Shaping a minibinder for a GAF domain protein

A tyrosine stands out on one helix of the target, a GAF domain-containing protein from Bacillota, beside a strip of leucines and isoleucines bordered by polar loops. The binder is a three-helix protein of 72 residues. All structures and binding outcomes here are computed predictions, and none comes from an experiment.

Target sequence: MLDGEHDLIANMSNLVSLIFNSDQNINGTTYYRLKNGELILGPFQGKPACVHIPLGRGVCGTAAALKKTVIVSNVHKFEGHIACDKDSNSEIVVPIFSKNEFWGVLDLDSTKFNYFDKNDQEYLEKIGNYIFGI

Starting binder: PPRSGPRFAFILARILMSDSGEELERAFRELEELEEEVRRAYARVSSDEDRIDREILEALMRRAKRAYRRRR

Predicted complex (target, then binder):
């Protein structure tokens, strides 16, 4: 029997750092948690991020409202986009569930257009389930 | 060259968080497979961007192997 790390804040903090530092074209990795009907900034890497995001607003708010992954090839063409970092050109946001309840989202931004795909979605959703499902 | 970030992060999360020796060994085998894939994909570096990406991933691989050894 091994003694793995199970502190949620530590695991989320490590994860956003690992993803951010794994790819020079990712300029932001951010957890947002649902609190009081809106998304609130959690562990992140990158430039200072938006602290509050209303449900249904921006890519993150849209993914939260739909409770589904949203992949955006060009954030500047996304209706209702919230530009927390002006250097972002594409984005993927995956929903995070804890014990089958919506917890929030994991958001990745890239300085490249059309940077994220279904392979990224697969692993990001697996990561979310793994960290919150232990 | 294919991107490896989210896949690498998933592997490393399992190396750090697992309570099971079997899961830890599976994650490490996946790390070795990813290392081989990265090595093949970057065997012929053609740009400064590719060279930087390879160096970043190689450094992260070394860090992950150290984390594994601490867990064994």
């Amino acid at each position: 029997m091994l003694d793995g790390e199970h502190d949620l804040i530590a695991n989320m903090s490590n994860l956003v750092s690992l993803i951010f530092n794994s790819d020079q074209n990712i300029n932001g990795t951010t957890y947002y948690r649902l609190k009081n009907g809106e998304l609130i900034l959690g562990p992140f890497q990158g430039k200072p991020a938006c602290v509050h995001i209303p449900l249904g607003r921006g890519v993150c708010g849209t993914a939260a409202a739909l409770k589904k992954t949203v992949i955006v090839s060009n954030v500047h063409k996304f209706e209702g986009h919230i530009a927390c970092d002006k250097d972002s050109n594409s984005e993927i946001v995956v929903p995070i569930f804890s014990k089958n309840e919506f917890w929030g989202v994991l958001d990745l931004d890239s300085t490249k257009f059309n940077y994220f795909d279904k392979n990224d979605q697969e692993y990001l959703e697996k990561i979310g389930n793994y960290i919150f499902g232990i | 060259p294919p991107r490896s970030g989210p896949r690498f992060a998933f592997i490393l999360a399992r190396i750090l968080m697992s309570d099971s020796g079997e899961e830890l060994e599976r994650a490490f085998r996946e790390l070795e497979e990813l290392e081989e894939e990265v090595r093949r994909a970057y065997a012929r570096v053609s740009s400064d961007e590719d060279r930087i990406d390879r160096e970043i991933l190689e450094a992260l691989m070394r860090r992950a192997k150290r984390a594994y050894r601490r867990r064994r």

That tyrosine is target Tyr130. The binder's first helix lies against it and the neighboring strip, while the third runs past target Ser22 and Gln24. Mutations always refer to the binder, and each mutant is built on and compared with the template, the best design so far.

What does Pro6Leu + Ala9Val + Ile52Arg do to the starting design? Binder Pro6 rests on target Leu124, Ala9 meets target Ile19, and Ile52 grazes target Gln24. The mutant is more likely to bind, by the model, and becomes the template. Leu6 adds target Ile19, Leu108 and Asp120, Val9 adds target Leu18 and Ile127, and Arg52 hydrogen-bonds to target Gln24. Fuller coverage of the nonpolar strip is a plausible reason, though no mutation is isolated.

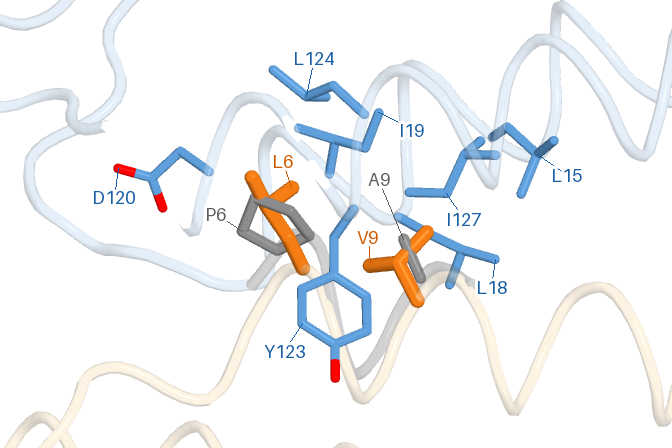
Pro6Leu + Ala9Val near target Leu18, Ile19, Leu124 and Ile127, with old side chains gray, new ones orange and target residues blue. In every panel, a dashed line is a polar contact in that particular model; the description keeps to bonds found in a majority of the models.

How does Arg7Lys + Arg71Met fare? Binder Arg7 lies against target Tyr123, and Arg71 skims the target's N-terminal loop. Predicted binding is about the same, so the template stays. Lys7 keeps the tyrosine contact and Met71 remains peripheral, which may explain why so little changes.

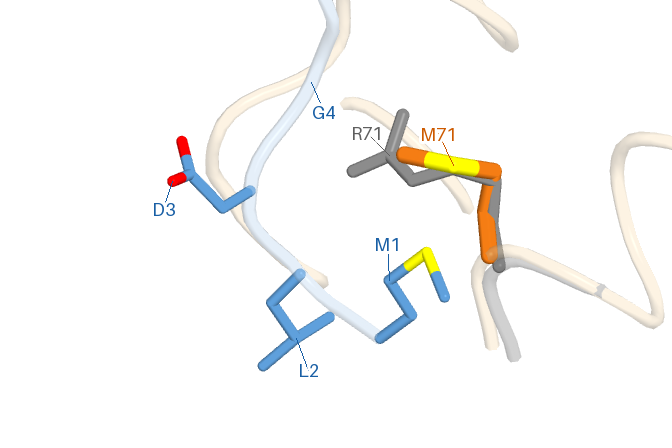
Arg71Met beside target Met1, Leu2, Asp3 and Gly4.

What follows from Asp19Asn + Asp53Phe? Binder Asp19 hydrogen-bonds to target His6 near the like-charged target Asp3, and Asp53 hydrogen-bonds to target Gln24. The pair is predicted to weaken binding greatly and is dropped. Asn19 has no lasting contact, and Phe53 only brushes target Ser22. Losing the hydrogen bonds seems to outweigh any relief from charge repulsion.

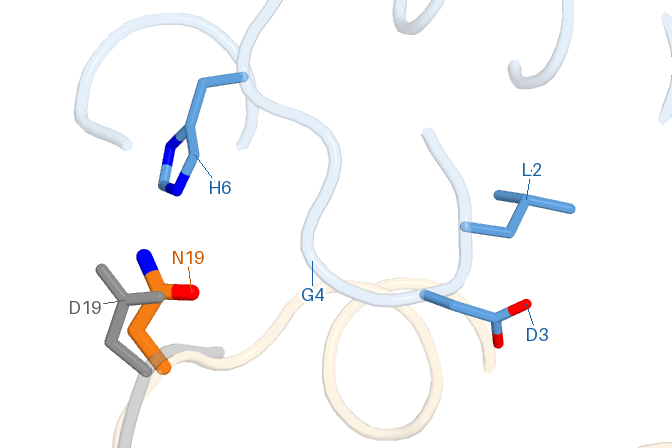
Asp19Asn with target Leu2, Asp3, Gly4 and His6.

What about Glu23Lys + Glu49Asn + Arg71Gln? Binder Glu23, on the second helix, hydrogen-bonds to target Tyr130, Glu49 forms a salt bridge with target Lys112, and Arg71 sits at the fringe. By the model, this mutant is less likely to bind than the template. Lys23 leaves the tyrosine, Gln71 stays marginal, and Asn49 makes a backbone hydrogen bond to target Gln24 but no salt bridge. The lost polar contacts probably account for the decline.

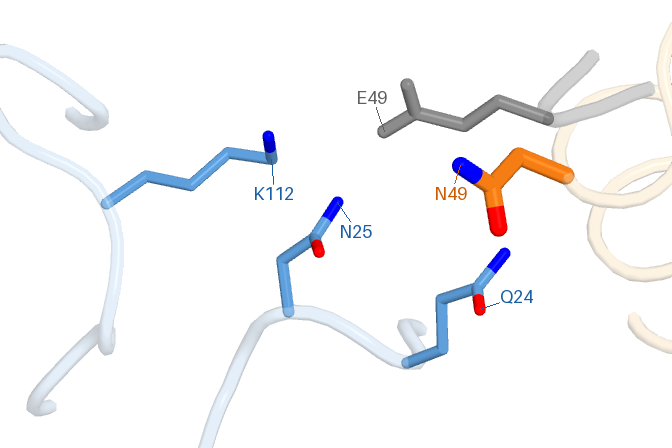
Glu49Asn near target Gln24, Asn25 and Lys112.

Where does Leu6Pro + Val9Ala + Phe10Tyr lead? Binder Leu6 and Val9 cover the nonpolar strip, and Phe10 lies across target Tyr123, Lys126, Ile127 and Tyr130. Binding is predicted to weaken, and the template stands. Pro6 retains only target Leu124, Ala9 only target Ile19, and Tyr10 loses target Tyr130. This fits a need for nonpolar bulk at positions 6 and 9, although the new hydroxyl may also cost something.

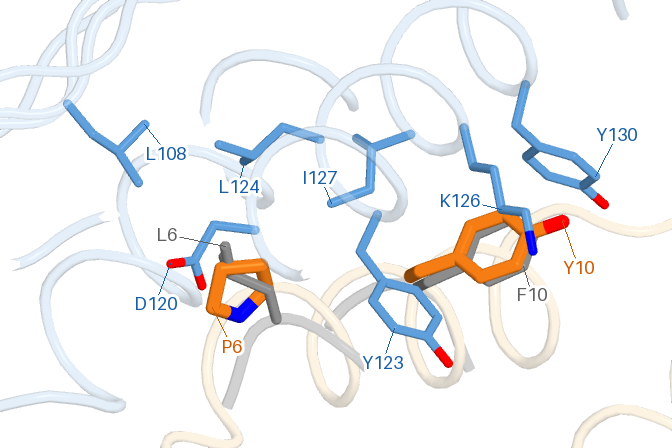
Leu6Pro + Phe10Tyr near target Tyr123, Leu124, Ile127 and Tyr130.

What happens with Phe10Trp + Met17Leu? Binder Phe10 spans target Tyr123 to Tyr130, and Met17, late in the first helix, touches target Asn11, Leu15, Tyr130, Ile131 and Ile134. The pair is predicted to strengthen binding and is carried forward. Trp10 keeps the same partners, while Leu17 meets target Glu5, Asn11 and Ile134. The broader ring may cover its patch better, but the contacts alone do not explain the gain or assign it to either mutation.

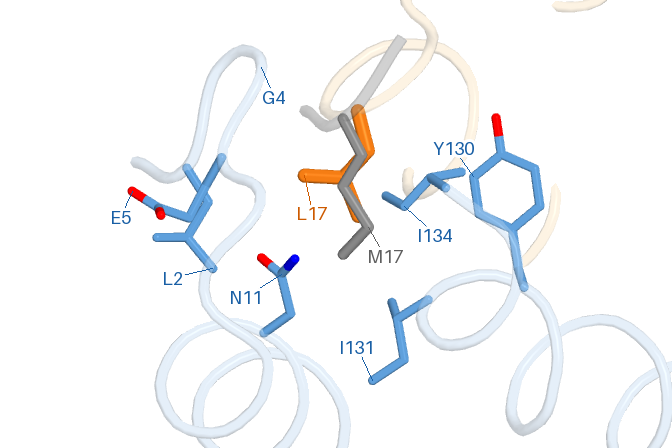
Met17Leu among target Glu5, Asn11, Tyr130, Ile131 and Ile134.

How does the new template respond to Leu6Phe + Arg14Leu? Binder Leu6 now contacts target Asp120, Leu124 and Ile127, and Arg14 leans on target Tyr130. The mutant is less likely to bind, by the model, and is set aside. Phe6 reaches further, to target Ile19, Ile26, Leu108 and Phe116, and Leu14 still meets the tyrosine, though binder Glu23 no longer rests against it. Disturbance around that tyrosine is a possible cause.

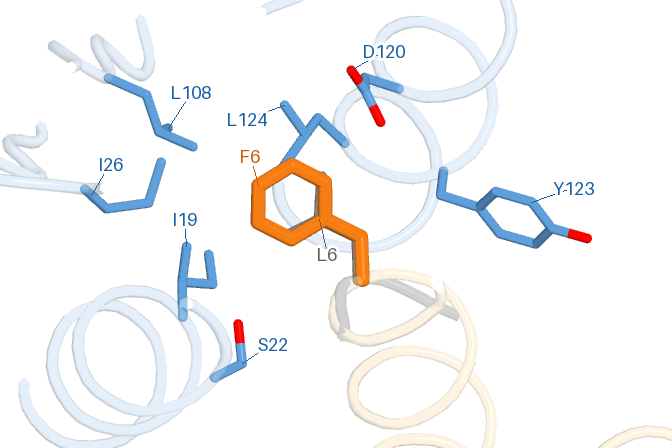
Leu6Phe with target Ile19, Ile26, Leu108, Asp120 and Leu124.

What is the effect of Arg3Asn + Val9Ile? Binder Arg3, in the opening loop, forms salt bridges with target Asp23, Asp117 and Asp120 and hydrogen-bonds to the backbone of target Tyr115. Val9 sits on the nonpolar strip. Predicted binding weakens sharply, so neither mutation is kept. Asn3 hardly reaches the target, whereas Ile9 keeps the valine's partners and adds target Ser22. Removing a positive charge from an acidic patch looks the likelier cause, though crowding at position 9 is possible.

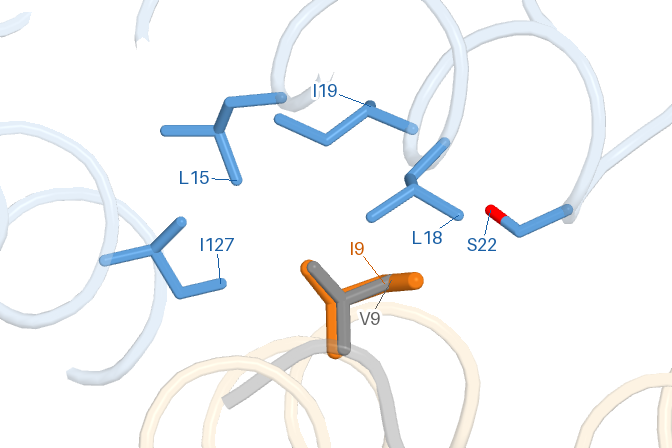
Val9Ile among target Leu15, Leu18, Ile19, Ser22 and Ile127.

And Arg3Met + Leu6Val + Asp19Glu? Binder Arg3 holds the acidic patch, Leu6 lies around target Leu124, and Asp19 bonds to target His6. The model makes this mutant far less likely to bind than the template. Met3 forms no salt bridges, Val6 touches target Tyr123 and Leu124, and Glu19 finds no stable partner. Each could contribute, and the glutamate suggests that length matters as well as charge at position 19.

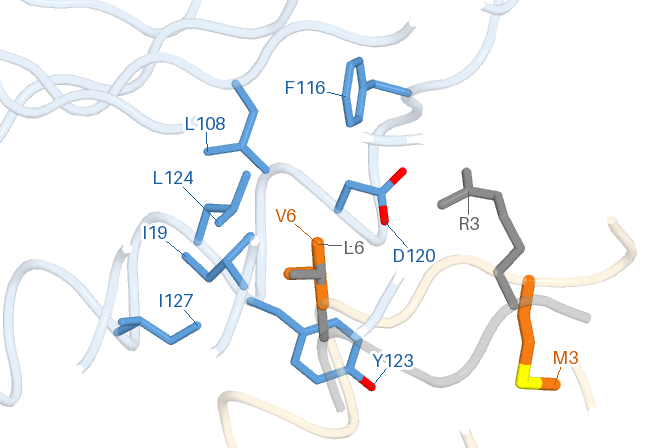
Arg3Met + Leu6Val near target Phe116, Asp120, Tyr123 and Leu124.

What comes of Arg52Lys + Arg63Glu? On the binder's third helix, Arg52 hydrogen-bonds to target Gln24 and Arg63 lies against target Leu18. The mutant is about as likely to bind, by the model, and the template is retained. Lys52 touches the glutamine without the hydrogen bond, and Glu63 only grazes target Met1. Neither arginine appears essential.

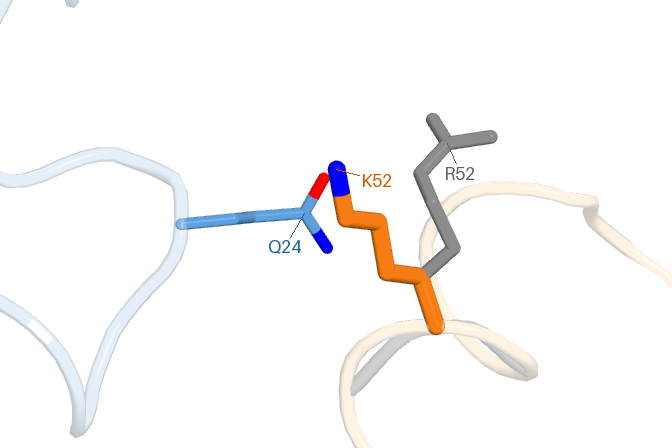
Arg52Lys beside target Gln24.

How does Trp10Leu + Arg14Leu + Leu16Val turn out? Binder Trp10 and Arg14 both contact target Tyr130, while Leu16 touches target Met1 and shares a backbone hydrogen bond with target Gly4. The set is predicted to weaken binding severely and is discarded. The model cannot place the binder with confidence, so new contacts cannot be read. Loss of the large aromatic surface at position 10 is a reasonable but unproven explanation.

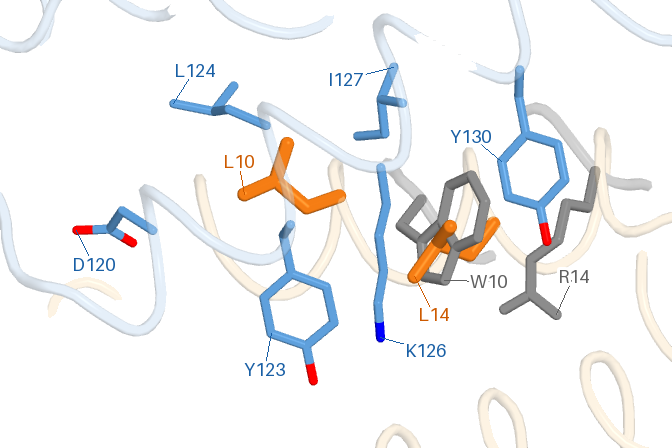
Trp10Leu + Arg14Leu with target Tyr123, Lys126, Ile127 and Tyr130.

What does Leu6Glu + Glu49Asp bring? Binder Leu6 contacts target Asp120, Leu124 and Ile127, and Glu49 engages target Gln24, Asn25 and Lys112. Binding becomes much less likely, by the model, and the template stays. No reliable arrangement of the complex emerges. A carboxylate at position 6 would face nonpolar residues and another acid, probably a poor match, though the shorter Asp49 may add to the cost.

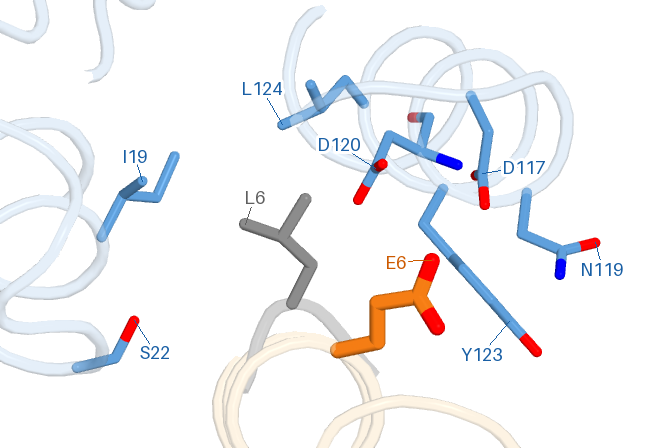
Leu6Glu near target Ile19, Asp117, Asp120 and Leu124.

What if the mutations are Glu49Asp + Ile56Leu? Binder Glu49 reaches target Asn25 and Lys112, and Ile56 rests on target Ser22 and Gln24. This pair is predicted to weaken binding and is not kept. Asp49 retains only the backbone hydrogen bond to target Gln24, and Leu56 trades target Ser22 for Asp23. Aspartate may be too short for the salt bridge, although the altered fit at position 56 could matter too.

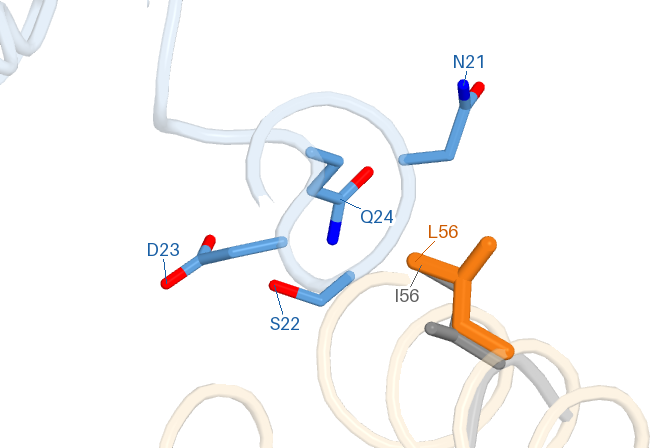
Ile56Leu beside target Asn21, Ser22, Asp23 and Gln24.

How does Phe8Leu + Leu12Phe compare? Binder Phe8 has no consistent contact with the target, and Leu12 sits on target Leu18. By the model, the mutant is more likely to bind, and it becomes the template. Leu8 likewise has no partner, Phe12 meets the same leucine, and binder Glu23 loses its hold on target Tyr130. These contacts do not explain the improvement.

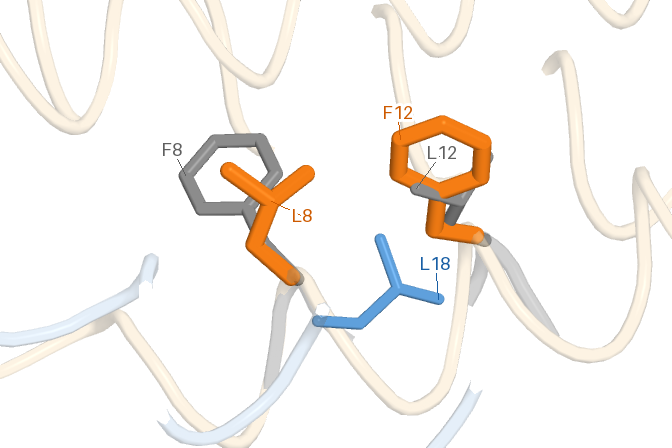
Phe8Leu + Leu12Phe with target Leu18.

What results from Arg7Phe + Ser18Ile? Binder Arg7 lies on target Tyr123, and Ser18, in the loop after the first helix, lightly touches target Leu2 and Tyr130. A large weakening of binding is predicted, so the template holds. Phe7 keeps its tyrosine, Ile18 stays marginal, and binder Leu24 loses target Leu2. Such modest shifts leave the drop largely unexplained, though a branched side chain might strain the loop.

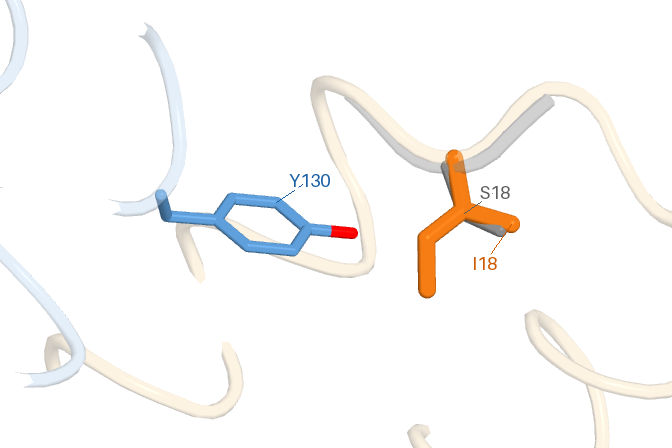
Ser18Ile beside target Tyr130.

Does Phe12Leu + Arg52Ser change the picture? Binder Phe12 contacts target Leu18, and Arg52 now rests against target Gln24. Predicted binding is essentially level, and the template is unchanged. Leu12 keeps its partner, Ser52 scarcely reaches the glutamine, and binder Glu23 regains target Tyr130. Position 12 seems to accept either side chain, which hints, without proof, that Phe8Leu mattered in the earlier gain.

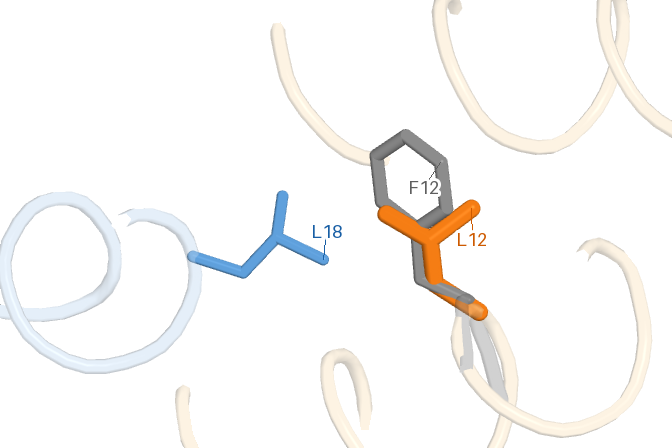
Phe12Leu against target Leu18.

What does the model make of Leu6Phe + Glu22Leu? Binder Leu6 touches target Asp120, Tyr123, Leu124 and Ile127, while Glu22 has no regular partner on the target. The mutant is about as likely to bind, by the model, and is not adopted. Phe6 gains target Ile26, Leu108 and Phe116 but loses Ile127, and Leu22 stays off the interface. Phenylalanine thus appears tolerable here, pointing tentatively to Arg14Leu as the liability in Leu6Phe + Arg14Leu.

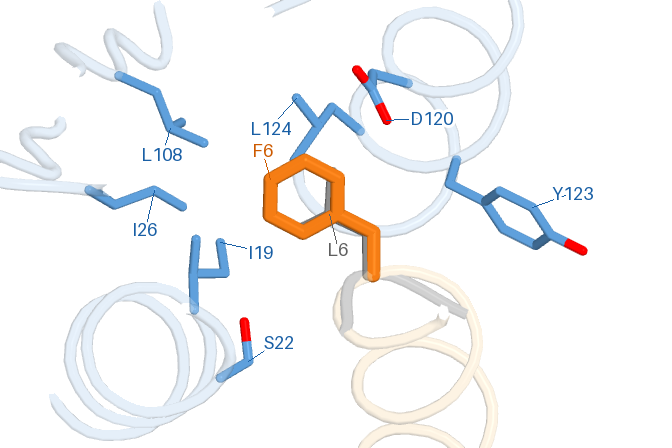
Leu6Phe among target Ile26, Leu108, Asp120, Tyr123 and Leu124.

How does Gly5Lys + Ser18Leu play out? Binder Gly5 just brushes target Ser22, as Ser18 does target Leu2 and Tyr130. The mutations are predicted to weaken binding and are left out. Lys5 forms a salt bridge with target Asp23 and a hydrogen bond with target Tyr115, but binder Arg3 loses target Tyr115 and Asp117. The lysine may displace the arginine, and Leu18, which hardly meets the target, may suit the loop poorly.

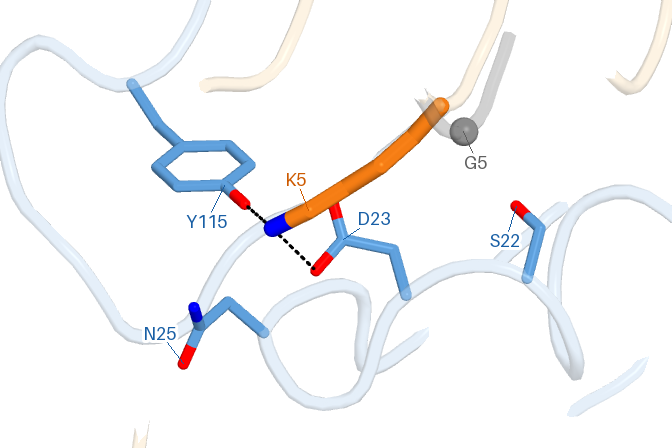
Gly5Lys near target Ser22, Asp23, Asn25 and Tyr115.

The best design overall carries Pro6Leu + Phe8Leu + Ala9Val + Phe10Trp + Leu12Phe + Met17Leu + Ile52Arg. It is far more likely to bind than the starting design, by the model, and its interface is predicted with confidence.

Final binder: PPRSGLRLVWIFARILLSDSGEELERAFRELEELEEEVRRAYARVSSDEDRRDREILEALMRRAKRAYRRRR

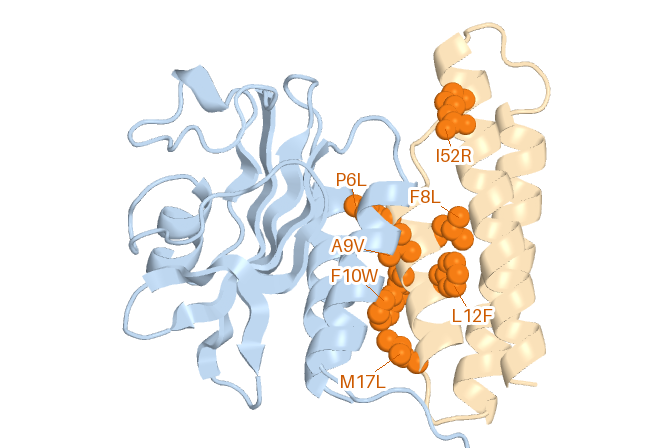
The final complex, with the target pale blue, the binder pale orange and side chains that differ from the start as orange spheres.

For this target, the predictions favor a nonpolar face on the binder's first helix. That means leucine at position 6 against target Leu124, with phenylalanine apparently tolerated, valine at 9 against target Leu18, Ile19 and Ile127, and a large aromatic at 10 between target Tyr123 and Tyr130. Leucine or phenylalanine serves at 12, and the best design has leucines at 8 and 17 and arginines at 7 and 14, the latter pair lying on the target's tyrosines.

Around that face, the predictions favor polar side chains of suitable charge and reach: binder Arg3 for target Asp117 and Asp120, Asp19 for target His6, Glu49 for target Asn25 and Lys112, and Asp53 for target Gln24. Binder positions 52, 63 and 71 look more permissive. Because the mutations came in groups, the cautions are inferences: avoid an acidic or small residue at 6, loss of the ring at 10, a neutral residue at 3, a competing lysine at 5, bulky nonpolar residues at 18, and changes in the length or charge of the acids at 19 and 49.